A binder for the DUF11 domain-containing protein of Rhodococcus sp. WMMA185 faces a problem of mixed chemistry. The site includes a helical stretch rich in leucine and phenylalanine, along with strands and loops where polar, charged and nonpolar side chains lie side by side. Covering the nonpolar groups releases water, but any polar group buried with them needs a new partner. The structures and binding changes described here all come from computation, not measurement.

The target sequence is: MVATGLTTSVGAGVAGAETCPQSANATKSAALNKIYSYDRRVTAKQVAAGTEVTYETIVSTNRGVPYLHSVTEYPPEGFGPPVEATVTRRVGVSGLETDPFQAQPQNPGYKVAGSWSINDAHPVTVRMTYLVPEDIPVGTEVTSGGIKTSGTLNIGNDLTDALNVCFTVRGANPGEVVTGSLEDGGLGSSDGQLSSTDSVSDILGDTLTRFFENLS

The starting design, a helical minibinder of 92 residues, is: SLEFLIDLIAYHLNNGMHDEVRRKVMKEARKVFGKSKDPKITESKLSMMDSKIDDLFRDYEKNKDNPEKVREAVAYFLSLVTIVVHEFQALQ

Folding the sequences together gives this model.
Amino acid sequence: MVATGLTTSVGAGVAGAETCPQSANATKSAALNKIYSYDRRVTAKQVAAGTEVTYETIVSTNRGVPYLHSVTEYPPEGFGPPVEATVTRRVGVSGLETDPFQAQPQNPGYKVAGSWSINDAHPVTVRMTYLVPEDIPVGTEVTSGGIKTSGTLNIGNDLTDALNVCFTVRGANPGEVVTGSLEDGGLGSSDGQLSSTDSVSDILGDTLTRFFENLS
Amino acid sequence: SLEFLIDLIAYHLNNGMHDEVRRKVMKEARKVFGKSKDPKITESKLSMMDSKIDDLFRDYEKNKDNPEKVREAVAYFLSLVTIVVHEFQALQ
Repeated sequence: MVATGLTTSVGAGVAGAETCPQSANATKSAALNKIYSYDRRVTAKQVAAGTEVTYETIVSTNRGVPYLHSVTEYPPEGFGPPVEATVTRRVGVSGLETDPFQAQPQNPGYKVAGSWSINDAHPVTVRMTYLVPEDIPVGTEVTSGGIKTSGTLNIGNDLTDALNVCFTVRGANPGEVVTGSLEDGGLGSSDGQLSSTDSVSDILGDTLTRFFENLS
Repeated sequence: SLEFLIDLIAYHLNNGMHDEVRRKVMKEARKVFGKSKDPKITESKLSMMDSKIDDLFRDYEKNKDNPEKVREAVAYFLSLVTIVVHEFQALQ
């Protein structure tokens, strides 16, 4: 078969021989010499049943400023809705944006929607995290479906038959269940309360003043 | 530094000091948006800023058990602040 018009790749670099690729890539040509890239991976090659797995999709351009309006992800069969979905993008000259989004069921698939700008220096990264069902046997290769995008300047793409990425179910490591269940809250919780909060609030005010002044 | 500001905001949220975060941010927003000759623009931008603060507090609540996600939520908020301020300055 001639691979003309098919723009897929697998992380192992040998097409057809890899049965459980951790990553995949697709590209799309658009007007004015734009080339969009859609890079996807599962962030760990082996994941224990009953723990979390994250799929990362990076949408980028060599030029122009398309806006990505949505990403729909198709998780492996039997997975529930993501426990978390985030979008990371660069905004302004110094800011890093990561925002939680509600994954909207599409039956099948789960969609996050917004208005996310992309340029040649600042791709958009979408991360969706799922709980791996507890009943999947160790050694099982778990393959996702693909993705679908929408947006401006032809960055929308139907990749439901591409960007299928895979992990293998492994046995649980010591401590994994303990780590996931024992979060005490965010940064600086009870251990940070021995000093006056008034002085920390003054520092916050001063630091915000400098931040806003630098935006001018 | 930006990382220092992120840590300060996350610290306040972890200690339930949401009102202090809102007050301090809105104080700075009033300084910036109050420069407009059109009070409708000032009110619109202040309302937008207050809405972004509400979004931060909702993102914090969803992520408070994961410190890295809290930091990411704060970083995203500051980037939205940057956009709103730069859009305002472009109108001046």

Each variant is compared with the parent sequence, the best design at that point. Swaps always refer to binder residues.

## Variant 1: D59->A/A75->T

Neither D59 in helix 3 nor A75 in helix 4 has a lasting contact with the target. According to the prediction, the swaps make the binder no better or worse at holding it. The binder sits differently, but the new residues also stay clear of the target, and the parent sequence is kept.

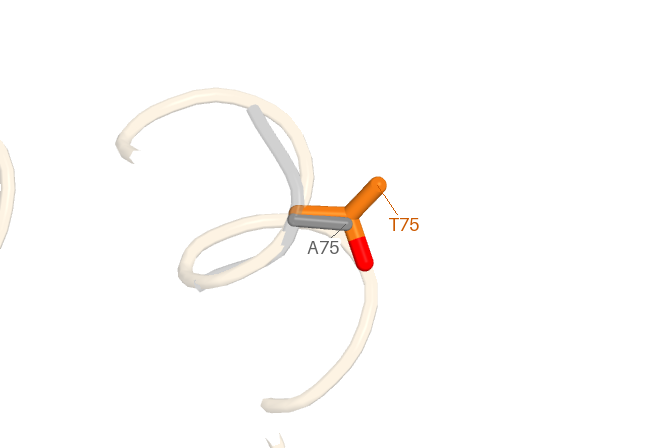
The A75->T swap, with no target residue near enough to draw; close-ups show old side chains in gray, new ones in orange and target residues in blue. Throughout, dashed lines are the polar contacts of just the one model drawn; a bond that most other predictions lack is treated as absent in the text.

## Variant 2: I9->M

I9 in helix 1 grazes target L204. Predicted binding stays put with methionine. M9 brushes target L204 and L208, the pose shifts, and binder Q89 gains a hydrogen bond to target S216. Trading one marginal nonpolar contact for another probably buries little extra surface, and the swap is dropped.

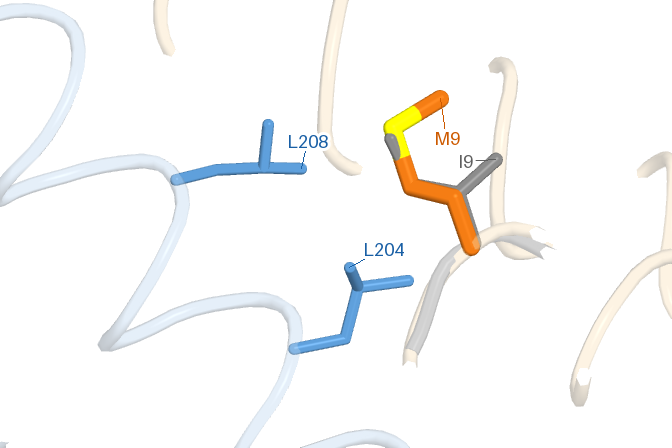
The I9->M swap with target L204 and L208.

## Variant 3: K24->L/L80->Q

K24 in helix 2 rests against target S201, while L80 in helix 4 is out of contact. Against the parent sequence, this variant wins on predicted affinity, and both swaps are carried forward. L24 lies on target L204 and G205, and Q80 makes no contact. In the shifted pose, binder M49 reaches target F212 while binder V81 leaves target F211. Leucine plausibly suits this nonpolar helix face better than a charged lysine, although the swaps are not tested separately.

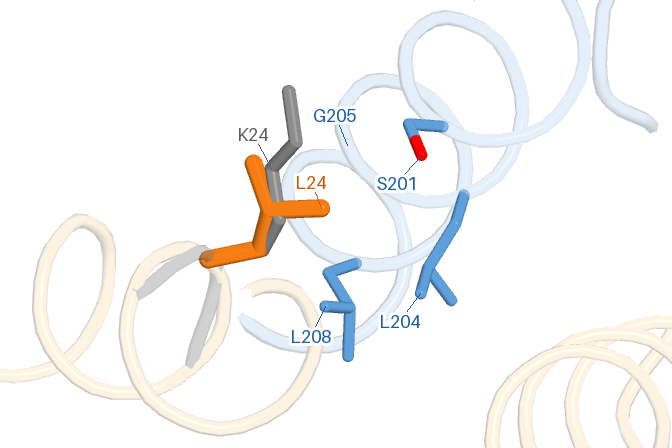
The K24->L swap with target S201, L204, G205 and L208.

## Variant 4: L5->Y/L78->Q

L5 in helix 1 sits against target T207, L208 and F211, and L78 in helix 4 also meets F211. The prediction makes this variant far worse at holding the target, and it is discarded. Both new residues keep the same partners, but the pose shifts, and F211 exchanges binder L2 for V81. The likely cost is bringing a hydroxyl and an amide into a greasy cluster, though either swap could dominate.

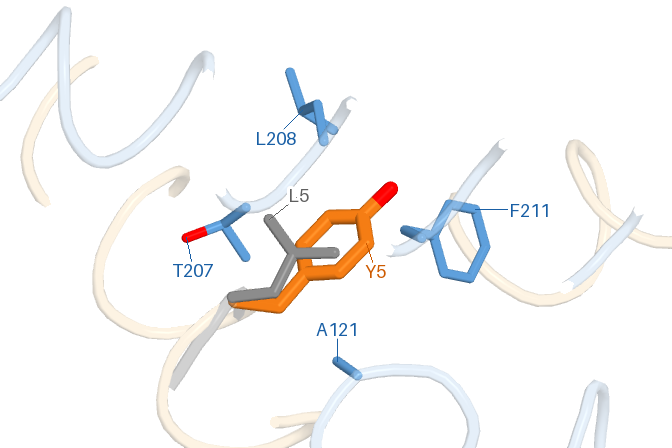
The L5->Y swap with target T207, L208 and F211.

## Variant 5: F4->Q/Q89->K

F4 in helix 1 covers target I203, and Q89 in helix 4 hydrogen bonds to the backbone of target L215. Computed binding goes down with these swaps, so the parent sequence stands. The pose shifts, and Q4 only skims target I203 and T207. K89 keeps the backbone bond and adds one to target S216. Lost nonpolar cover on I203 may outweigh that addition.

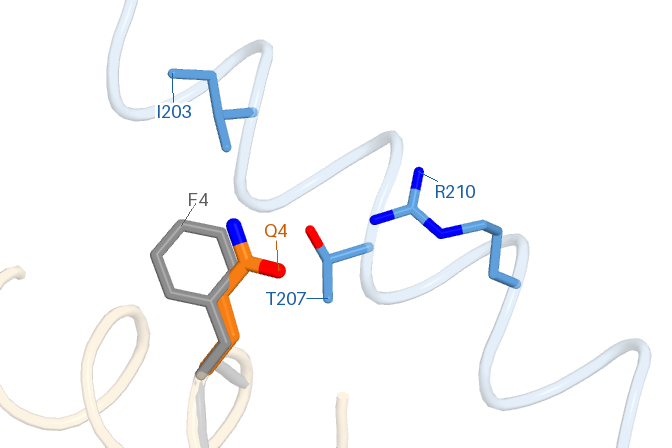
The F4->Q swap with target I203, T207 and R210.

## Variant 6: V32->W/V81->I

V32 in helix 2 lightly touches target F212, which V81 in helix 4 contacts more fully. This variant loses on predicted affinity and is set aside. W32 lies against target F212 and E213, and I81 against F211 and F212. The added contacts do not explain the loss, although the shifted pose could reflect crowding by the larger side chains.

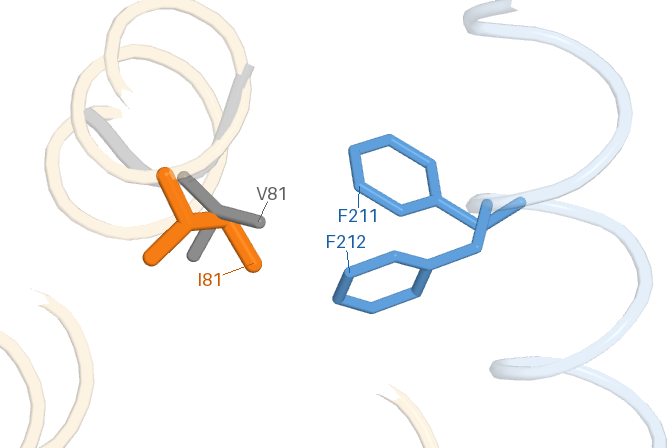
The V81->I swap with target F211 and F212.

## Variant 7: S44->D/K52->M

S44 and K52, both in helix 3, have no persistent target partners. According to the prediction, the swaps make the binder better at holding the target, and both join the parent sequence. D44 makes no steady contact here, but M52 settles against target Y67. As the pose shifts, binder M48 reaches target T152, binder M17 meets target S196, and binder G16 forms a backbone-to-backbone hydrogen bond with target L194. Binder M49 loses target F212. Methionine suits an aromatic neighbor and may help seat helix 3, but the gain belongs to the pair.

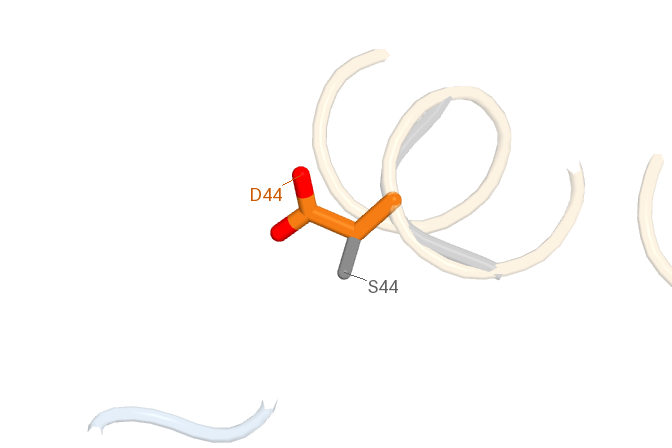
The S44->D swap, with no target residue near enough to draw.

## Variant 8: S51->Q/I83->Y

S51 in helix 3 touches target Y67 and hydrogen bonds to target S115, while I83 in helix 4 leans on target V65. Predicted binding goes down, and neither swap is kept. Q51 retains its partners and adds a hydrogen bond to target H69. Y83 stays on V65 and bonds to the backbone of target G64. These contacts leave the decline unexplained; the new bonds may not repay the cost of stripping water from polar groups.

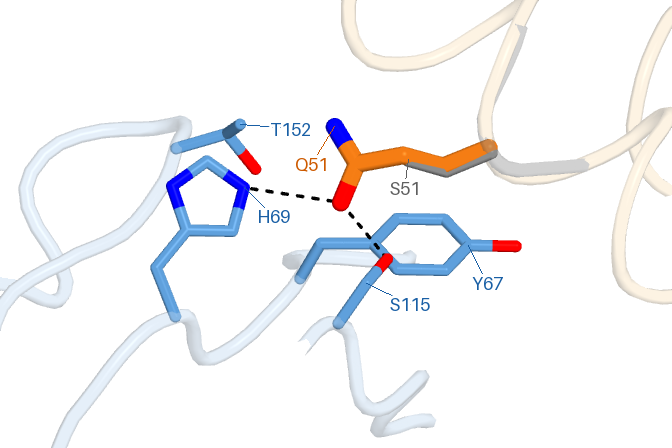
The S51->Q swap with target Y67, H69, S115 and T152.

## Variant 9: S47->N/K69->Y

S47 in helix 3 just reaches target H69, and binder K69 in helix 4 grazes target V93. The variant loses heavily on predicted affinity and is discarded. Neither new residue holds a contact, and binder G16, M17 and V32 lose their links to target L194, S196 and F212, respectively. The damage seems to be spread across the interface, and the local contacts do not show why.

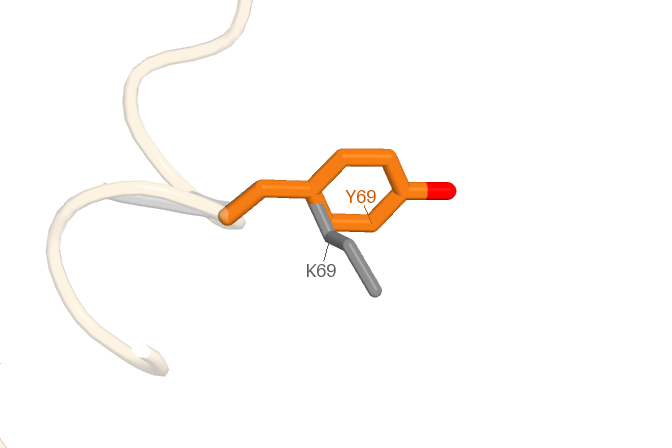
The K69->Y swap, with no target residue near enough to draw.

## Variant 10: K45->F

K45 in helix 3 makes glancing contact with target L153. Phenylalanine is predicted to make the binder better at holding the target, and it enters the parent sequence. F45 sits firmly against L153, while binder M49 and V81 regain target F212 and F211, respectively. This swap stands alone, so it earns the credit, probably because a ring covers the leucine better than a charged, flexible chain does.

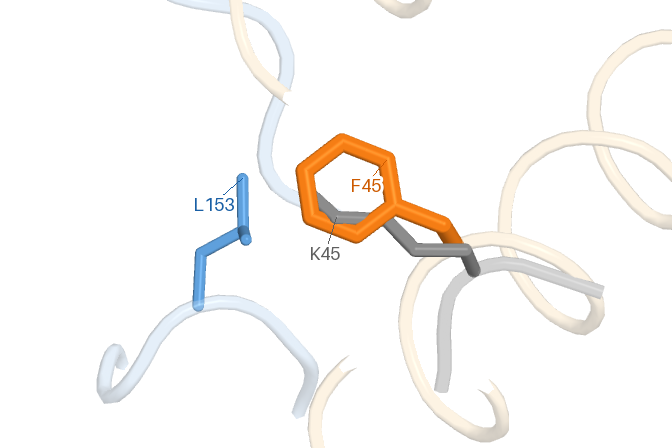
The K45->F swap with target L153.

## Variant 11: E20->L

E20 in helix 2 brushes target S195 and S201. Computed binding stays put, and the swap is not retained. L20 only skims S201, although binder V84 now meets target V65. This polar edge apparently offers leucine little to bury.

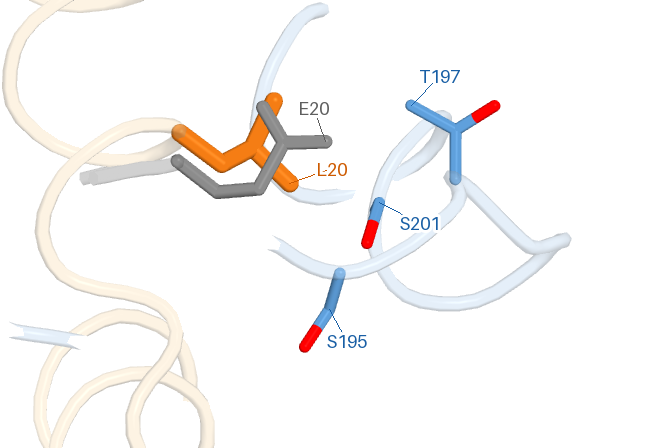
The E20->L swap with target S195, T197 and S201.

## Variant 12: L5->F/F45->G

L5 contacts target T207, L208 and F211, and F45 covers target L153. The variant ties on predicted affinity, leaving the parent sequence unchanged. F5 adds target L204 to its partners, whereas G45 gives up L153. Binder E72 gains target V93, and binder L2 loses F211. A gain at position 5 may offset a loss at 45. The tie also suggests that ring size alone does not explain variant 4.

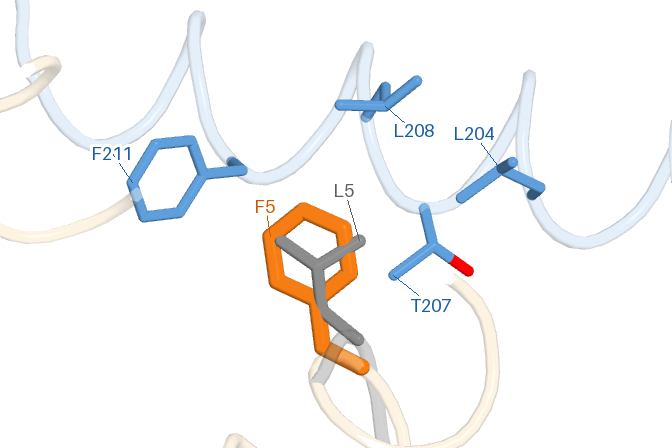
The L5->F swap with target L204, T207, L208 and F211.

## Variant 13: M49->T/L91->W

M49 in helix 3 touches target F212, and L91 in helix 4 touches target L32. The prediction leaves the binder no better or worse, and the swaps are dropped. T49 loses its contact, while W91 spreads across target A31, L32 and L153. Binder Y76 gains target R90, and binder E87 leaves L32. Nonpolar gains and losses may cancel.

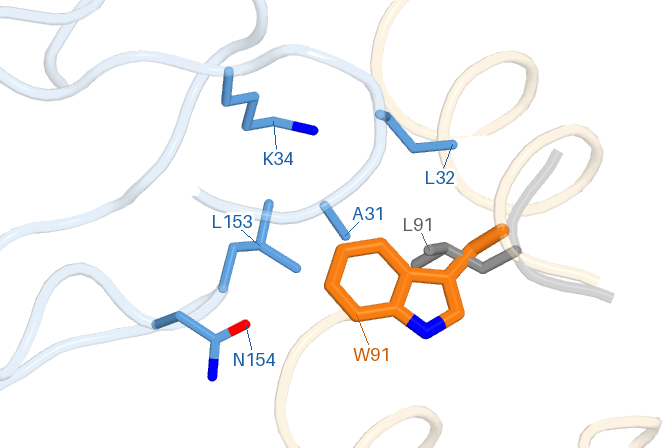
The L91->W swap with target A31, L32, K34, L153 and N154.

## Variant 14: F4->W

F4 lies against target I203. Predicted binding holds level with tryptophan, and F4 stays. W4 covers the same residue and finds no other partner. Together with variant 5, this suggests that nonpolar cover is useful here but a larger ring adds nothing.

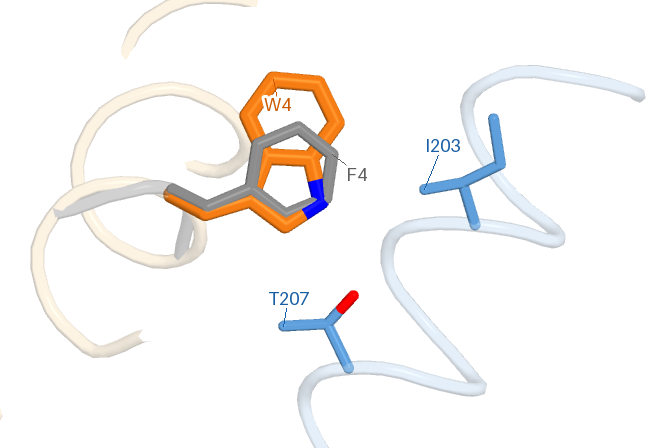
The F4->W swap with target I203 and T207.

## Variant 15: L2->I

L2 in helix 1 rests on target F211. The variant ties on predicted affinity and is not adopted. I2 keeps the contact, as seems reasonable for a side chain of the same size and chemistry.

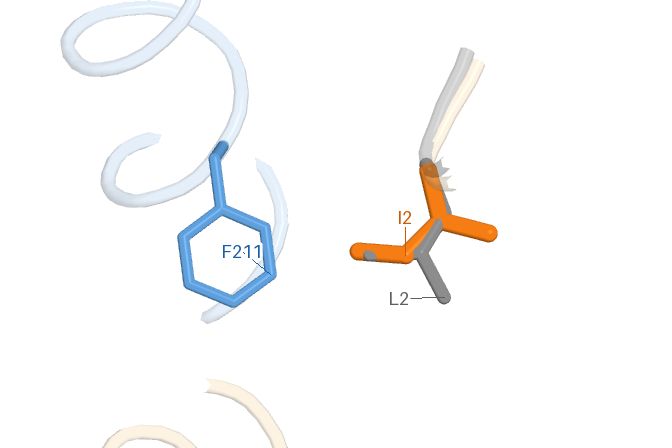
The L2->I swap with target F211.

## Variant 16: E28->S/K69->R

E28 in helix 2 lies along target L208, T209 and F212 and hydrogen bonds to T209, while K69 grazes target V93. The swaps are predicted to leave the hold on the target about the same, and neither is kept. S28 retains only F212, but R69 leans on V93 and bonds to its backbone. Binder E20, A29 and Y76 gain target S196, F212 and R90, respectively, while binder L2 loses F211. The new contacts may compensate for those given up.

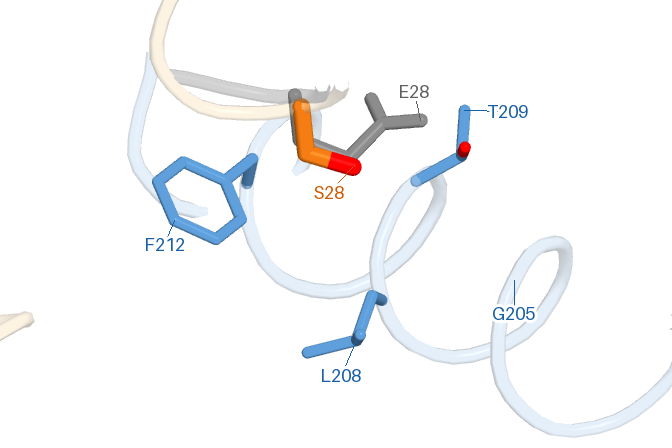
The E28->S swap with target G205, L208, T209 and F212.

## The final design

The best design overall is variant 10, which carries K24->L/S44->D/K45->F/K52->M/L80->Q. Its predicted binding is far better than that of the starting design, and its interface is modelled with confidence.

Its sequence is: SLEFLIDLIAYHLNNGMHDEVRRLVMKEARKVFGKSKDPKITEDFLSMMDSMIDDLFRDYEKNKDNPEKVREAVAYFLSQVTIVVHEFQALQ

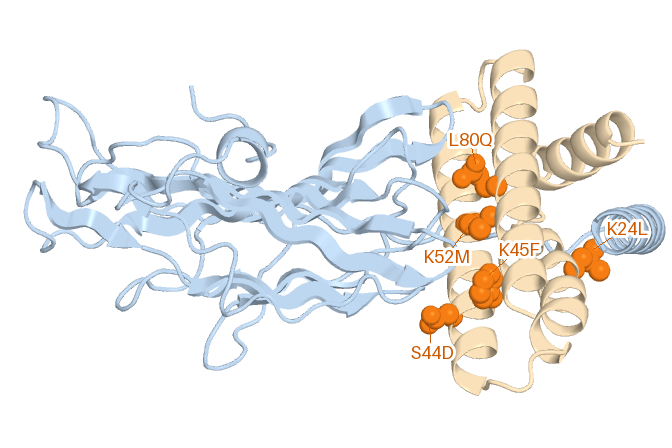
The final complex, with the target in pale blue, the binder in pale orange and side chains that differ from the start as orange spheres.

## What the target wants

The predictions favor nonpolar cover along the target helix from V200 to L215. Binder L2, F4, L5, L8, L24, V25, L78, V81 and V85 supply it, with H12 and E28 hydrogen bonding to target S201 and T209. Isoleucine serves as well as leucine at position 2, and tryptophan as well as phenylalanine at 4.

They also favor a second nonpolar patch, where binder F45, M48 and M52 cover target L153, T152 and Y67. Every step forward replaces a lysine with a nonpolar residue that meets the target, although only K45->F is isolated.

Polar contacts border these patches in the final model. Binder D55 pairs with target R89, binder R58 with target E97 and D99, and binder E87 with target K34. Binder D59, out of contact at the start, hydrogen bonds to target S94. The contributions of these contacts remain untested.

The predictions disfavor variants with polar groups at binder positions 4, 5 and 78, added bulk at 32 and 81 or at 51 and 83, and the S47->N/K69->Y combination. Each warning rests on paired swaps, so no single position can be blamed. Extra contacts or hydrogen bonds alone are no guarantee of better predicted binding.